# Fitting a minibinder to a Pasteurellaceae phage protein

An isoleucine sits in a loop of this Pasteurellaceae phage protein, with an aspartate on one side and a leucine on the other. It offers a greasy foothold in a site that also includes a strand rich in acidic side chains. Our starting design, a 66-residue minibinder, reaches across both.

Target sequence: MYQIRIKHQNGKIEMLTAESQESALAKAQQIKARHDCIIAINPTSKTICELVFVYSNGEQEDVGEYYSLKDAIKAKEQAKNRIGKADILGRVLSAVSIIKKDCL

Starting binder: SKYRIARIYIRERNGKYRFRVTLDNDPDNENFGSAKTKKELLKKLKKIKEALEKKYPVKFEFFYEQ

The predicted pose of the binder on its target:
């Protein structure tokens, strides 16, 4: 999520949001085309994705931390080949999940 | 070789310890985990160390990464 801060020529400040950087830039360009203003675009939160191994005995382990959902999904897909295999402690991996957290 | 080699990789990041244990670099003999404190980390690693020592003559190599 991105915050778009617009300072208009008359000193008023307008705040918008966008789901992606590309959407934020598009909204900013539309406003800049119509108004004489200063625009700043900043992320509103730091998204952290944790990769979690879930074992058949109910235990869970946080095995990785990723700063985009895309990277977490790639790691999950790579880990799926371990499902059904026991680890050194004899715990059988039953699932791999992603937990999305906001750090701010 | 007479001994199996267990390699323990430890990374501290964002106030958390994460680890990976491999036996003879075999992708089918790995453990992953995390701990919020050094005490918890050492407890989890001791459990894995003891489990390996019961099964094999094993030597340990430790790698601490930033």
């Amino acid at each position: 999520m991105y915050q778009i801060r617009i300072k208009h020529q008359n000193g008023k400040i307008e705040m918008l949001t966008a789901e992606s950087q590309e959407s934020a830039l598009a909204k900013a360009q539309q406003i800049k085309a119509r108004h004489d203003c200063i625009i700043a675009i900043n992320p509103t939160s730091k998204t952290i994705c944790e990769l979690v191994f879930v074992y058949s005995n109910g235990e869970q382990e946080d095995v990785g931390e990723y700063y985009s959902l895309k990277d977490a999904i790639k790691a999950k897909e790579q880990a799926k080949n371990r499902i059904g295999k026991a680890d050194i402690l004899g715990r059988v991996l039953s699932a791999v999940s992603i937990i999305k957290k906001d750090c701010l | 070789s007479k001994y199996r080699i267990a390699r323990i990789y430890i990374r501290e990041r964002n106030g958390k310890y994460r680890f990976r244990v491999t036996l003879d670099n075999d992708p089918d003999n790995e453990n992953f985990g995390s701990a919020k404190t050094k005490k918890e980390l050492l407890k989890k690693l001791k459990k894995i160390k003891e489990a390996l020592e019961k099964k094999y003559p094993v030597k340990f190599e430790f790698f601490y990464e930033q």

All the structures and changes in binding described here come from computation, and none has been measured.

In the starting model, the target's loop residues Ile88 and Leu89 meet the binder's helix and strands. The binder's Lys16, Arg18 and Lys44 pair with acids among the target's Glu50, Glu61, Asp62 and Glu65, while binder Phe32 rests against target Phe53, Val63 and Arg82. Each variant is made from, and compared with, the parent sequence, meaning the best design so far.

## The loop facing target Glu65 and Tyr67

Swapping the binder's Asn14 to Phe and Asn29 to Phe leaves predicted binding about the same. Phe14 lies against target Glu65 and Tyr67, where Asn14 makes hydrogen bonds. Phe29 settles onto target Ile88, which Asn29 only grazes, but binder Val21 loses its contact there. The gains and losses may cancel, and the parent sequence stays.

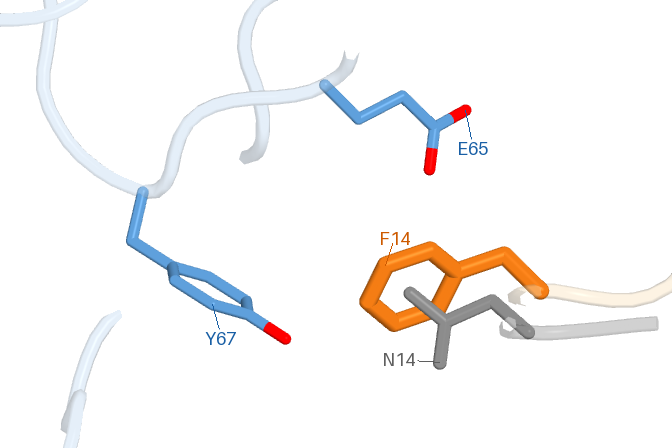
Asn14 to Phe beside target Glu65 and Tyr67, with the old side chain in gray, the new one in orange and target residues in blue. Throughout, dashed lines are the polar contacts of just the one model drawn; the text counts only contacts that most of the models share.

Arg13 to Glu with Asn14 to Glu gives a poorer predicted binder. The variant cannot be placed reliably on the target, so its contacts are unknown. In the parent sequence, Asn14 hydrogen-bonds to target Glu65, and new acids in this neighbourhood plausibly repel that glutamate.

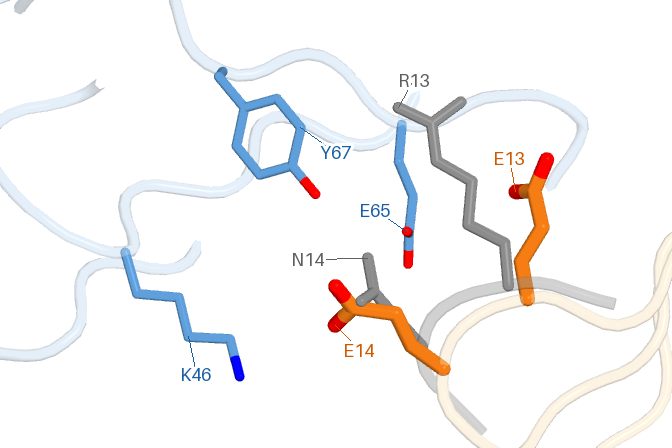
Arg13 to Glu and Asn14 to Glu, with target Lys46, Glu65 and Tyr67.

## The strands across the site

With Asn14 to Met and Asn31 to Tyr, expected affinity is essentially unchanged. Met14 gives up the hydrogen bonds to target Glu65 and Tyr67. Tyr31 spreads over more of the target's loop and hydrogen-bonds to its Arg91, replacing Asn31's bonds to target Asp87 and the Ile88 backbone. Binder Leu23 gains contact with Ile88 as Leu52 loses it, and neither swap is kept.

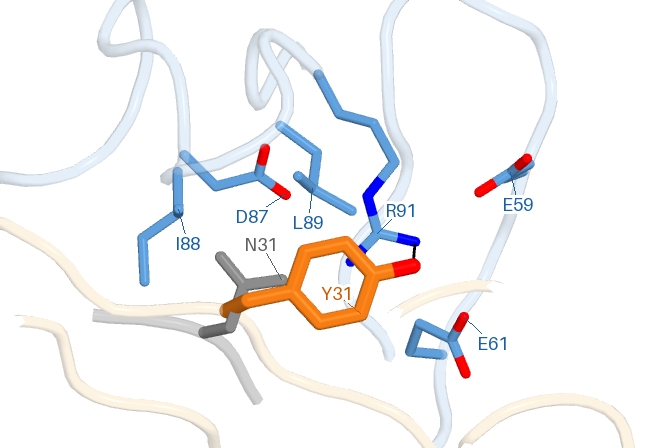
Asn31 to Tyr, with target residues including Asp87, Ile88, Leu89 and Arg91.

Asn14 to Lys plus Phe32 to Met also makes little difference to predicted binding. Lys14 finds no lasting partner. Met32 still covers target Phe53 and Val63, though it loses the ring's contact with target Arg82, suggesting that a flexible hydrophobic side chain can serve on this patch. The parent sequence stands.

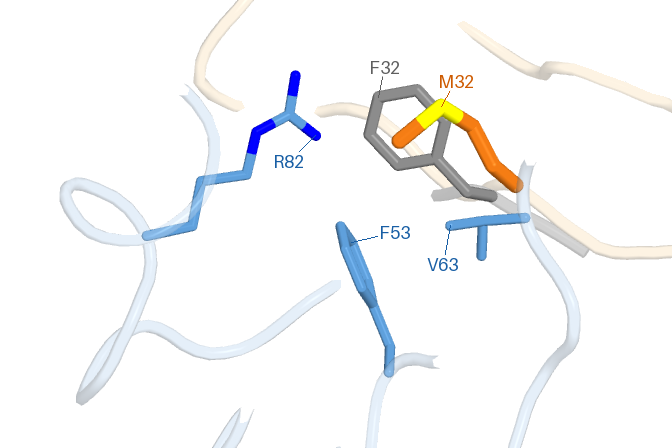
Phe32 to Met, with target Phe53, Val63 and Arg82.

The variant carrying Lys16 to Arg and Glu30 to Asp is predicted to bind about as well as the parent sequence. Arg16 keeps the lysine's salt bridge to target Asp62 but not to Glu50. The shorter Asp30 merely brushes target Arg82, with which Glu30 pairs. Those lost bridges appear dispensable here, but the swaps are not carried forward.

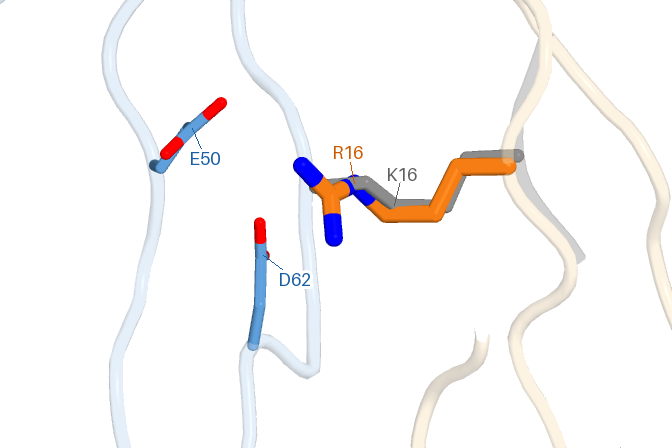
Lys16 to Arg near target Glu50 and Asp62.

Ser34 to Arg together with Ala51 to Leu is predicted to impair binding severely, and no dependable model of the complex emerges. In the parent sequence, little Ser34 lies tight against the target's strand, with hydrogen bonds to Glu61 and the Asp62 backbone, while Ala51 skims target Ile88 and Leu89. Crowding at either place could be responsible.

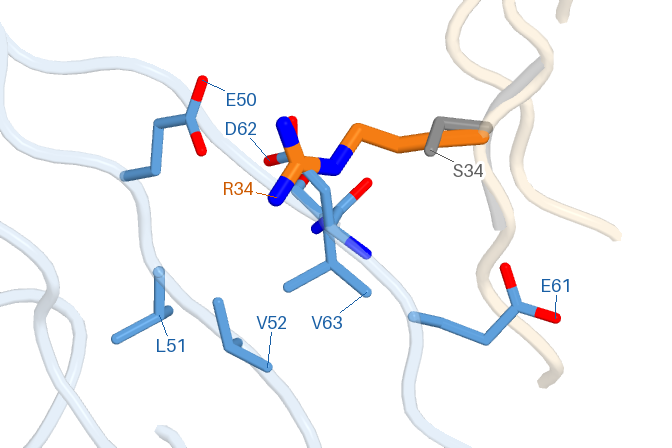
Ser34 to Arg laid onto the parent sequence's pose, with target residues including Glu61, Asp62 and Val63.

## The target's acidic patch

Asn14 to Phe with Arg18 to Lys makes a better predicted binder, which becomes the parent sequence. Where Arg18 bridges to target Asp62 and Glu65, Lys18 bridges to Glu50 and Glu65. Phe14 trades hydrogen bonds for packing against the target's Ile48, Glu65 and Tyr67.

Neighbours join in: binder Arg11 now pairs with target Glu65 and hydrogen-bonds to the Val63 backbone, and binder Arg13 leans on Glu65. The slimmer lysine may leave room for them, although this variant cannot separate the effects of its swaps.

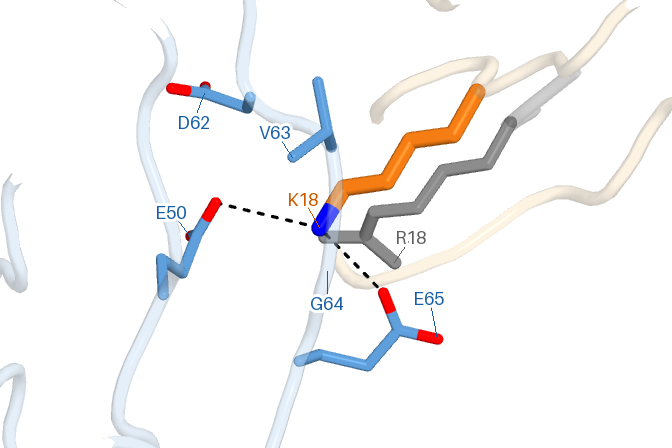
Arg18 to Lys among target Glu50, Asp62, Val63, Gly64 and Glu65.

Changing Arg13 to Thr and Lys18 to Asn is expected to reduce affinity sharply. The bound arrangement becomes uncertain, but short, neutral side chains cannot supply Arg13's salt bridge to target Glu65 or Lys18's to Glu50 and Glu65. Losing positive charge opposite these acids is the likely cost.

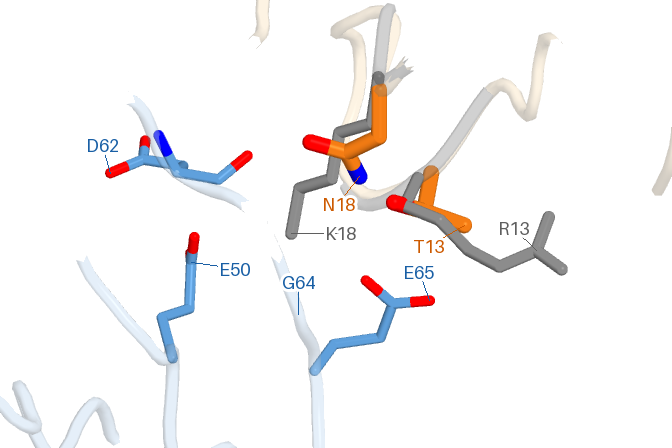
Arg13 to Thr and Lys18 to Asn laid onto the parent sequence's pose, with target Glu50, Asp62, Gly64 and Glu65.

## The target's Ile88 loop and the binder's helix

Asp24 to Glu plus Asn31 to Asp is predicted to improve binding, and both swaps enter the parent sequence. Position 24 has no persistent contact with the target before or after. Asp31, like Asn31, sits against target Asp87 and Ile88 and hydrogen-bonds to the Ile88 backbone, but it also brings a negative charge close to Asp87. The contacts do not explain the gain.

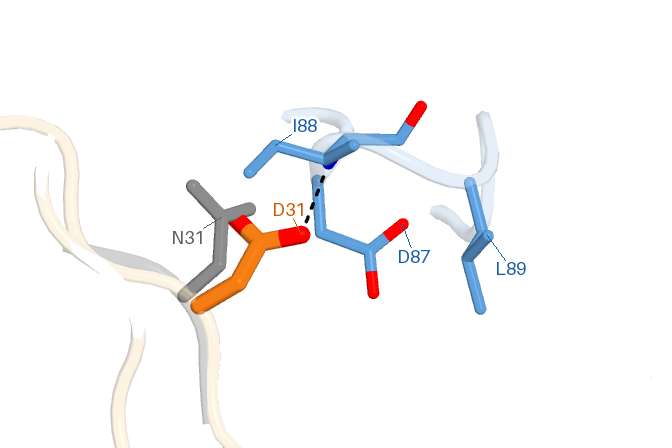
Asn31 to Asp beside target Asp87, Ile88 and Leu89.

A poorer predicted binder results from Leu42 to Met and Lys49 to Met. Neither helix position holds onto the target in either form, and binder Ile48 even gains contact with target Ile88. The cause may lie within the binder's own fold, since the interface offers no explanation.

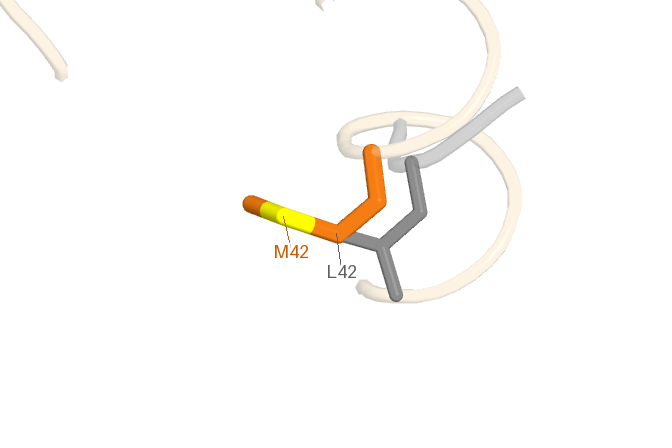
Leu42 to Met, with no target residue near enough to be drawn.

Ile48 to Met and Ala51 to Ile, both in the binder's helix, are together expected to reduce affinity. Met48 touches target Leu89 as Ile48 does, and Ile51 presses on Leu89 where alanine hardly reaches. Binder Asp31 also gains bonds to target Arg91 and the Leu89 backbone. Added contact is no guarantee of a better fit, and these side chains may be too long or bulky for the space.

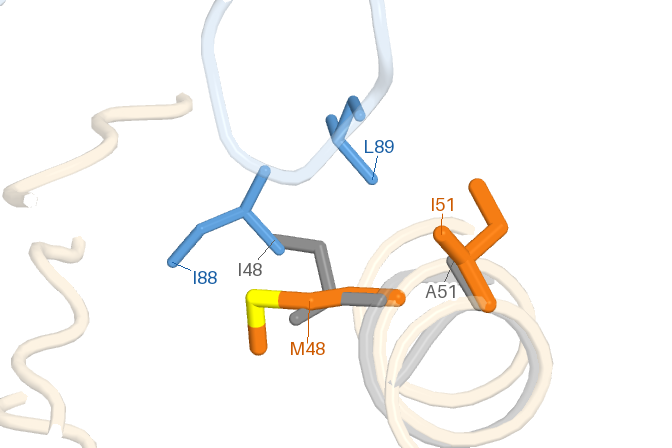
Binder Ile48 to Met and Ala51 to Ile, facing target Ile88 and Leu89.

## Along the target's strand and Arg82

Asp31 to Met with Ser34 to Lys is predicted to impair binding. Met31 lies along the target's loop but loses the hydrogen bond to its Ile88 backbone. Lys34 gains a salt bridge to target Glu61 and a bond to the Gln60 backbone, while giving up serine's hold on Asp62. Binder Arg11 and Arg13 also lose contacts with target Glu65, so the new pairing may come at the expense of the wider fit.

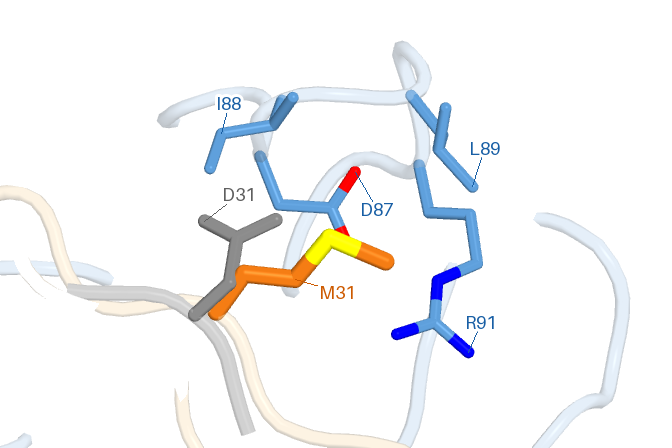
Asp31 to Met, with target Asp87, Ile88, Leu89 and Arg91.

Returning Lys18 to Arg while swapping Glu30 to Met yields a poorer predicted binder. Arg18 adds target Asp62 to the lysine's salt-bridge partners, yet hydrogen bonds vanish between binder Arg11 and target Val63, and between the Ser34 side chain and target Glu61. Met30 only rests on target Arg82, without glutamate's salt bridge or backbone hydrogen bond. Either swap could be at fault.

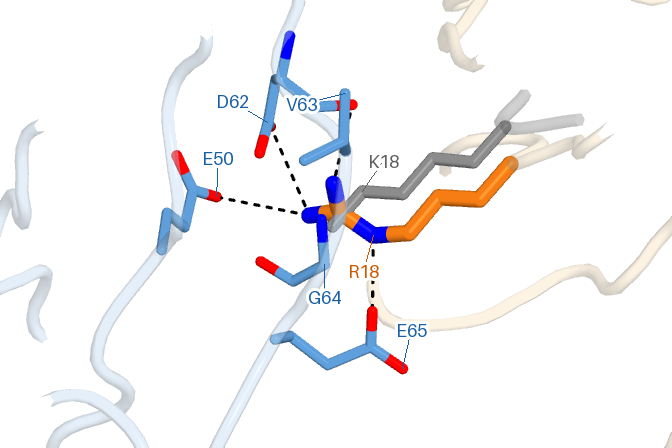
Lys18 to Arg among target Glu50, Asp62, Val63, Gly64 and Glu65.

Combining Glu30 to Lys with Phe32 to Val is expected to reduce affinity. Lys30 abandons target Arg82, now a like charge, and lies against target Ile88. Val32 still meets target Phe53 and Val63, but lacks phenylalanine's contact with Arg82 and its backbone hydrogen bond to target Arg91. Charge reversal and the smaller hydrophobic surface may both contribute.

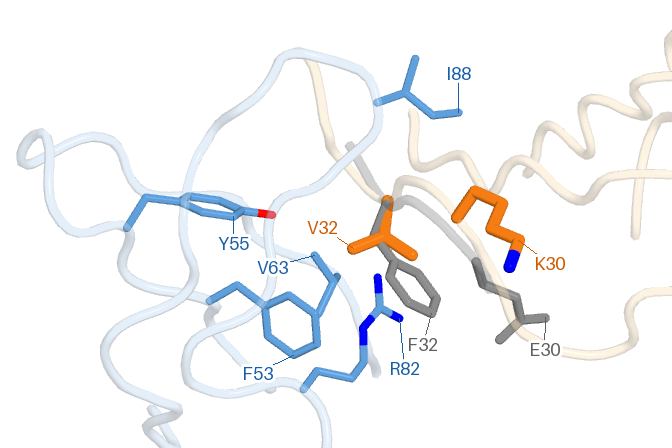
Glu30 to Lys and Phe32 to Val, with the old binder laid onto the new pose beside target Phe53, Tyr55, Val63, Arg82 and Ile88.

The variant with Lys18 to Gly and Lys44 to Asn is a far poorer predicted binder, with no trustworthy placement on the target. In the parent sequence, Lys18 pairs with target Glu50 and Glu65, and Lys44 with target Glu61. Stripping those charges probably hurts, and glycine may also loosen the binder's strand.

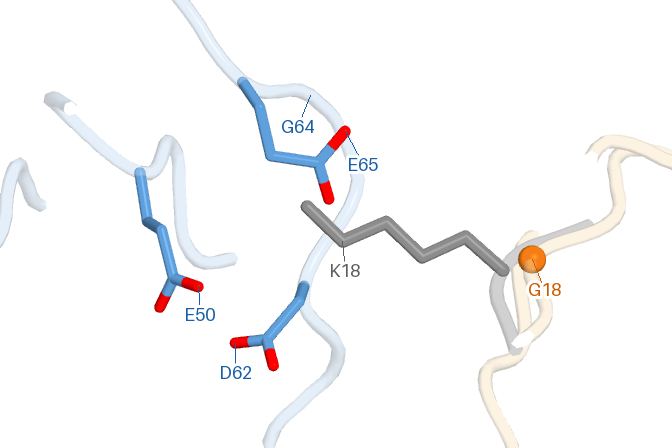
Lys18 to Gly, with target Glu50, Asp62, Gly64 and Glu65.

## Around target Asp87, Ile88 and Leu89

Asp31 to Lys plus Ser34 to Asp is predicted to impair binding greatly. The modelled complex is too uncertain to read contacts from. Lysine might seem a natural partner for target Asp87, but its side chain cannot accept a hydrogen bond from the Ile88 backbone as aspartate can. Meanwhile, Asp34 would put an acid where serine nestles against target Glu61 and Asp62.

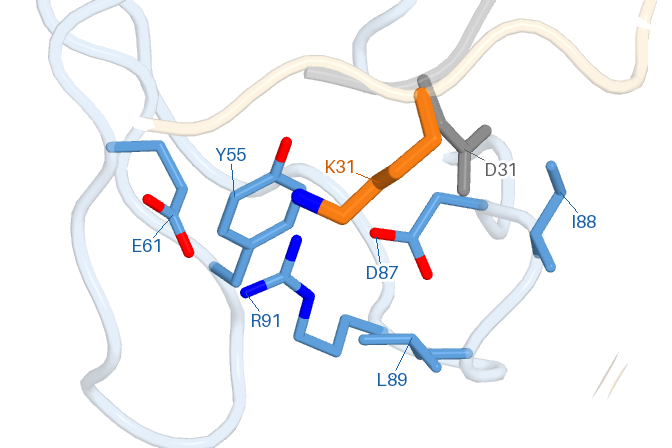
Asp31 to Lys laid onto the parent sequence's pose, with target residues including Asp87, Ile88, Leu89 and Arg91.

Swapping the binder's Asn29 to Phe and Ile48 to Val is expected to enhance affinity greatly, and both swaps are kept. Phe29 lies on target Ile88, whereas Asn29 has no settled contact. Val48 stays on target Leu89, and binder Ala51 now meets Ile88 as Val21 lets go. The smaller valine may let the target's loop sit closer to the helix. Phe29 brings no net gain in its earlier pairing with Phe14, so the benefit could come from Val48, the combination or the changed background.

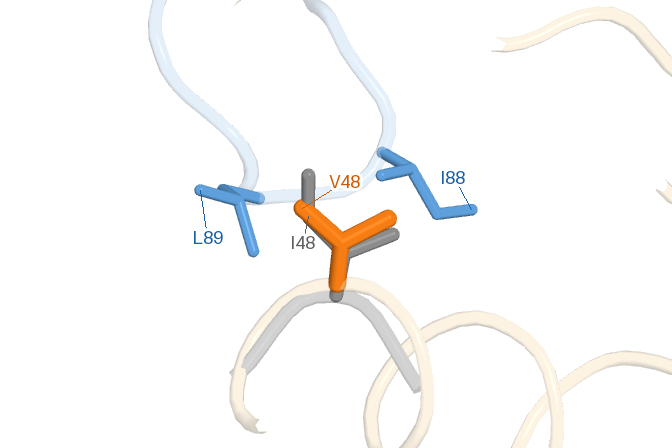
Binder Ile48 to Val beside target Ile88 and Leu89.

## The whole interface

This last variant is the best overall and a far better predicted binder than the starting design. It carries Asn14 to Phe, Arg18 to Lys, Asp24 to Glu, Asn29 to Phe, Asn31 to Asp and Ile48 to Val.

Final binder: SKYRIARIYIRERFGKYKFRVTLENDPDFEDFGSAKTKKELLKKLKKVKEALEKKYPVKFEFFYEQ

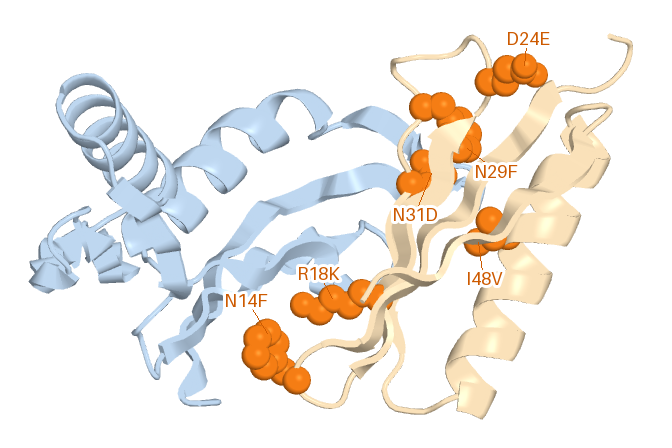
The final complex, with the target in pale blue, the binder in pale orange and side chains that differ from the start as orange spheres.

The predictions favor positive charge opposite the target's Glu50, Glu61, Asp62 and Glu65, supplied by binder Arg11, Arg13, Lys16, Lys18 and Lys44. Both variants that neutralize Lys18 along with another basic residue fare much worse, and those adding acids at 13 and 14, or at 34, also lose ground. A small, hydrogen-bonding serine is the preferred residue at 34. Position 14 tolerates several side chains, with Phe covering target Tyr67 in the best design.

Over target Phe53 and Val63, the models favor a sizeable hydrophobic residue at binder position 32, either Phe or Met. Nearby, Glu30 complements target Arg82, though Asp is tolerated in the starting background. At binder position 31, Asp or Asn holds the target's Ile88 backbone; Tyr is tolerated, while the variants containing Met or Lys do worse.

Around target Ile88 and Leu89, the favored surface is hydrophobic, built from binder Phe29, Val48, Ala51 and Leu52, with 48 and 51 kept compact. Because the swaps come in pairs, these preferences at single positions remain inferences. Taken together, the predictions favor keeping basic residues on the target's acids, preserving the backbone hydrogen bonds, and avoiding extra bulk where the binder's helix meets the target's loop.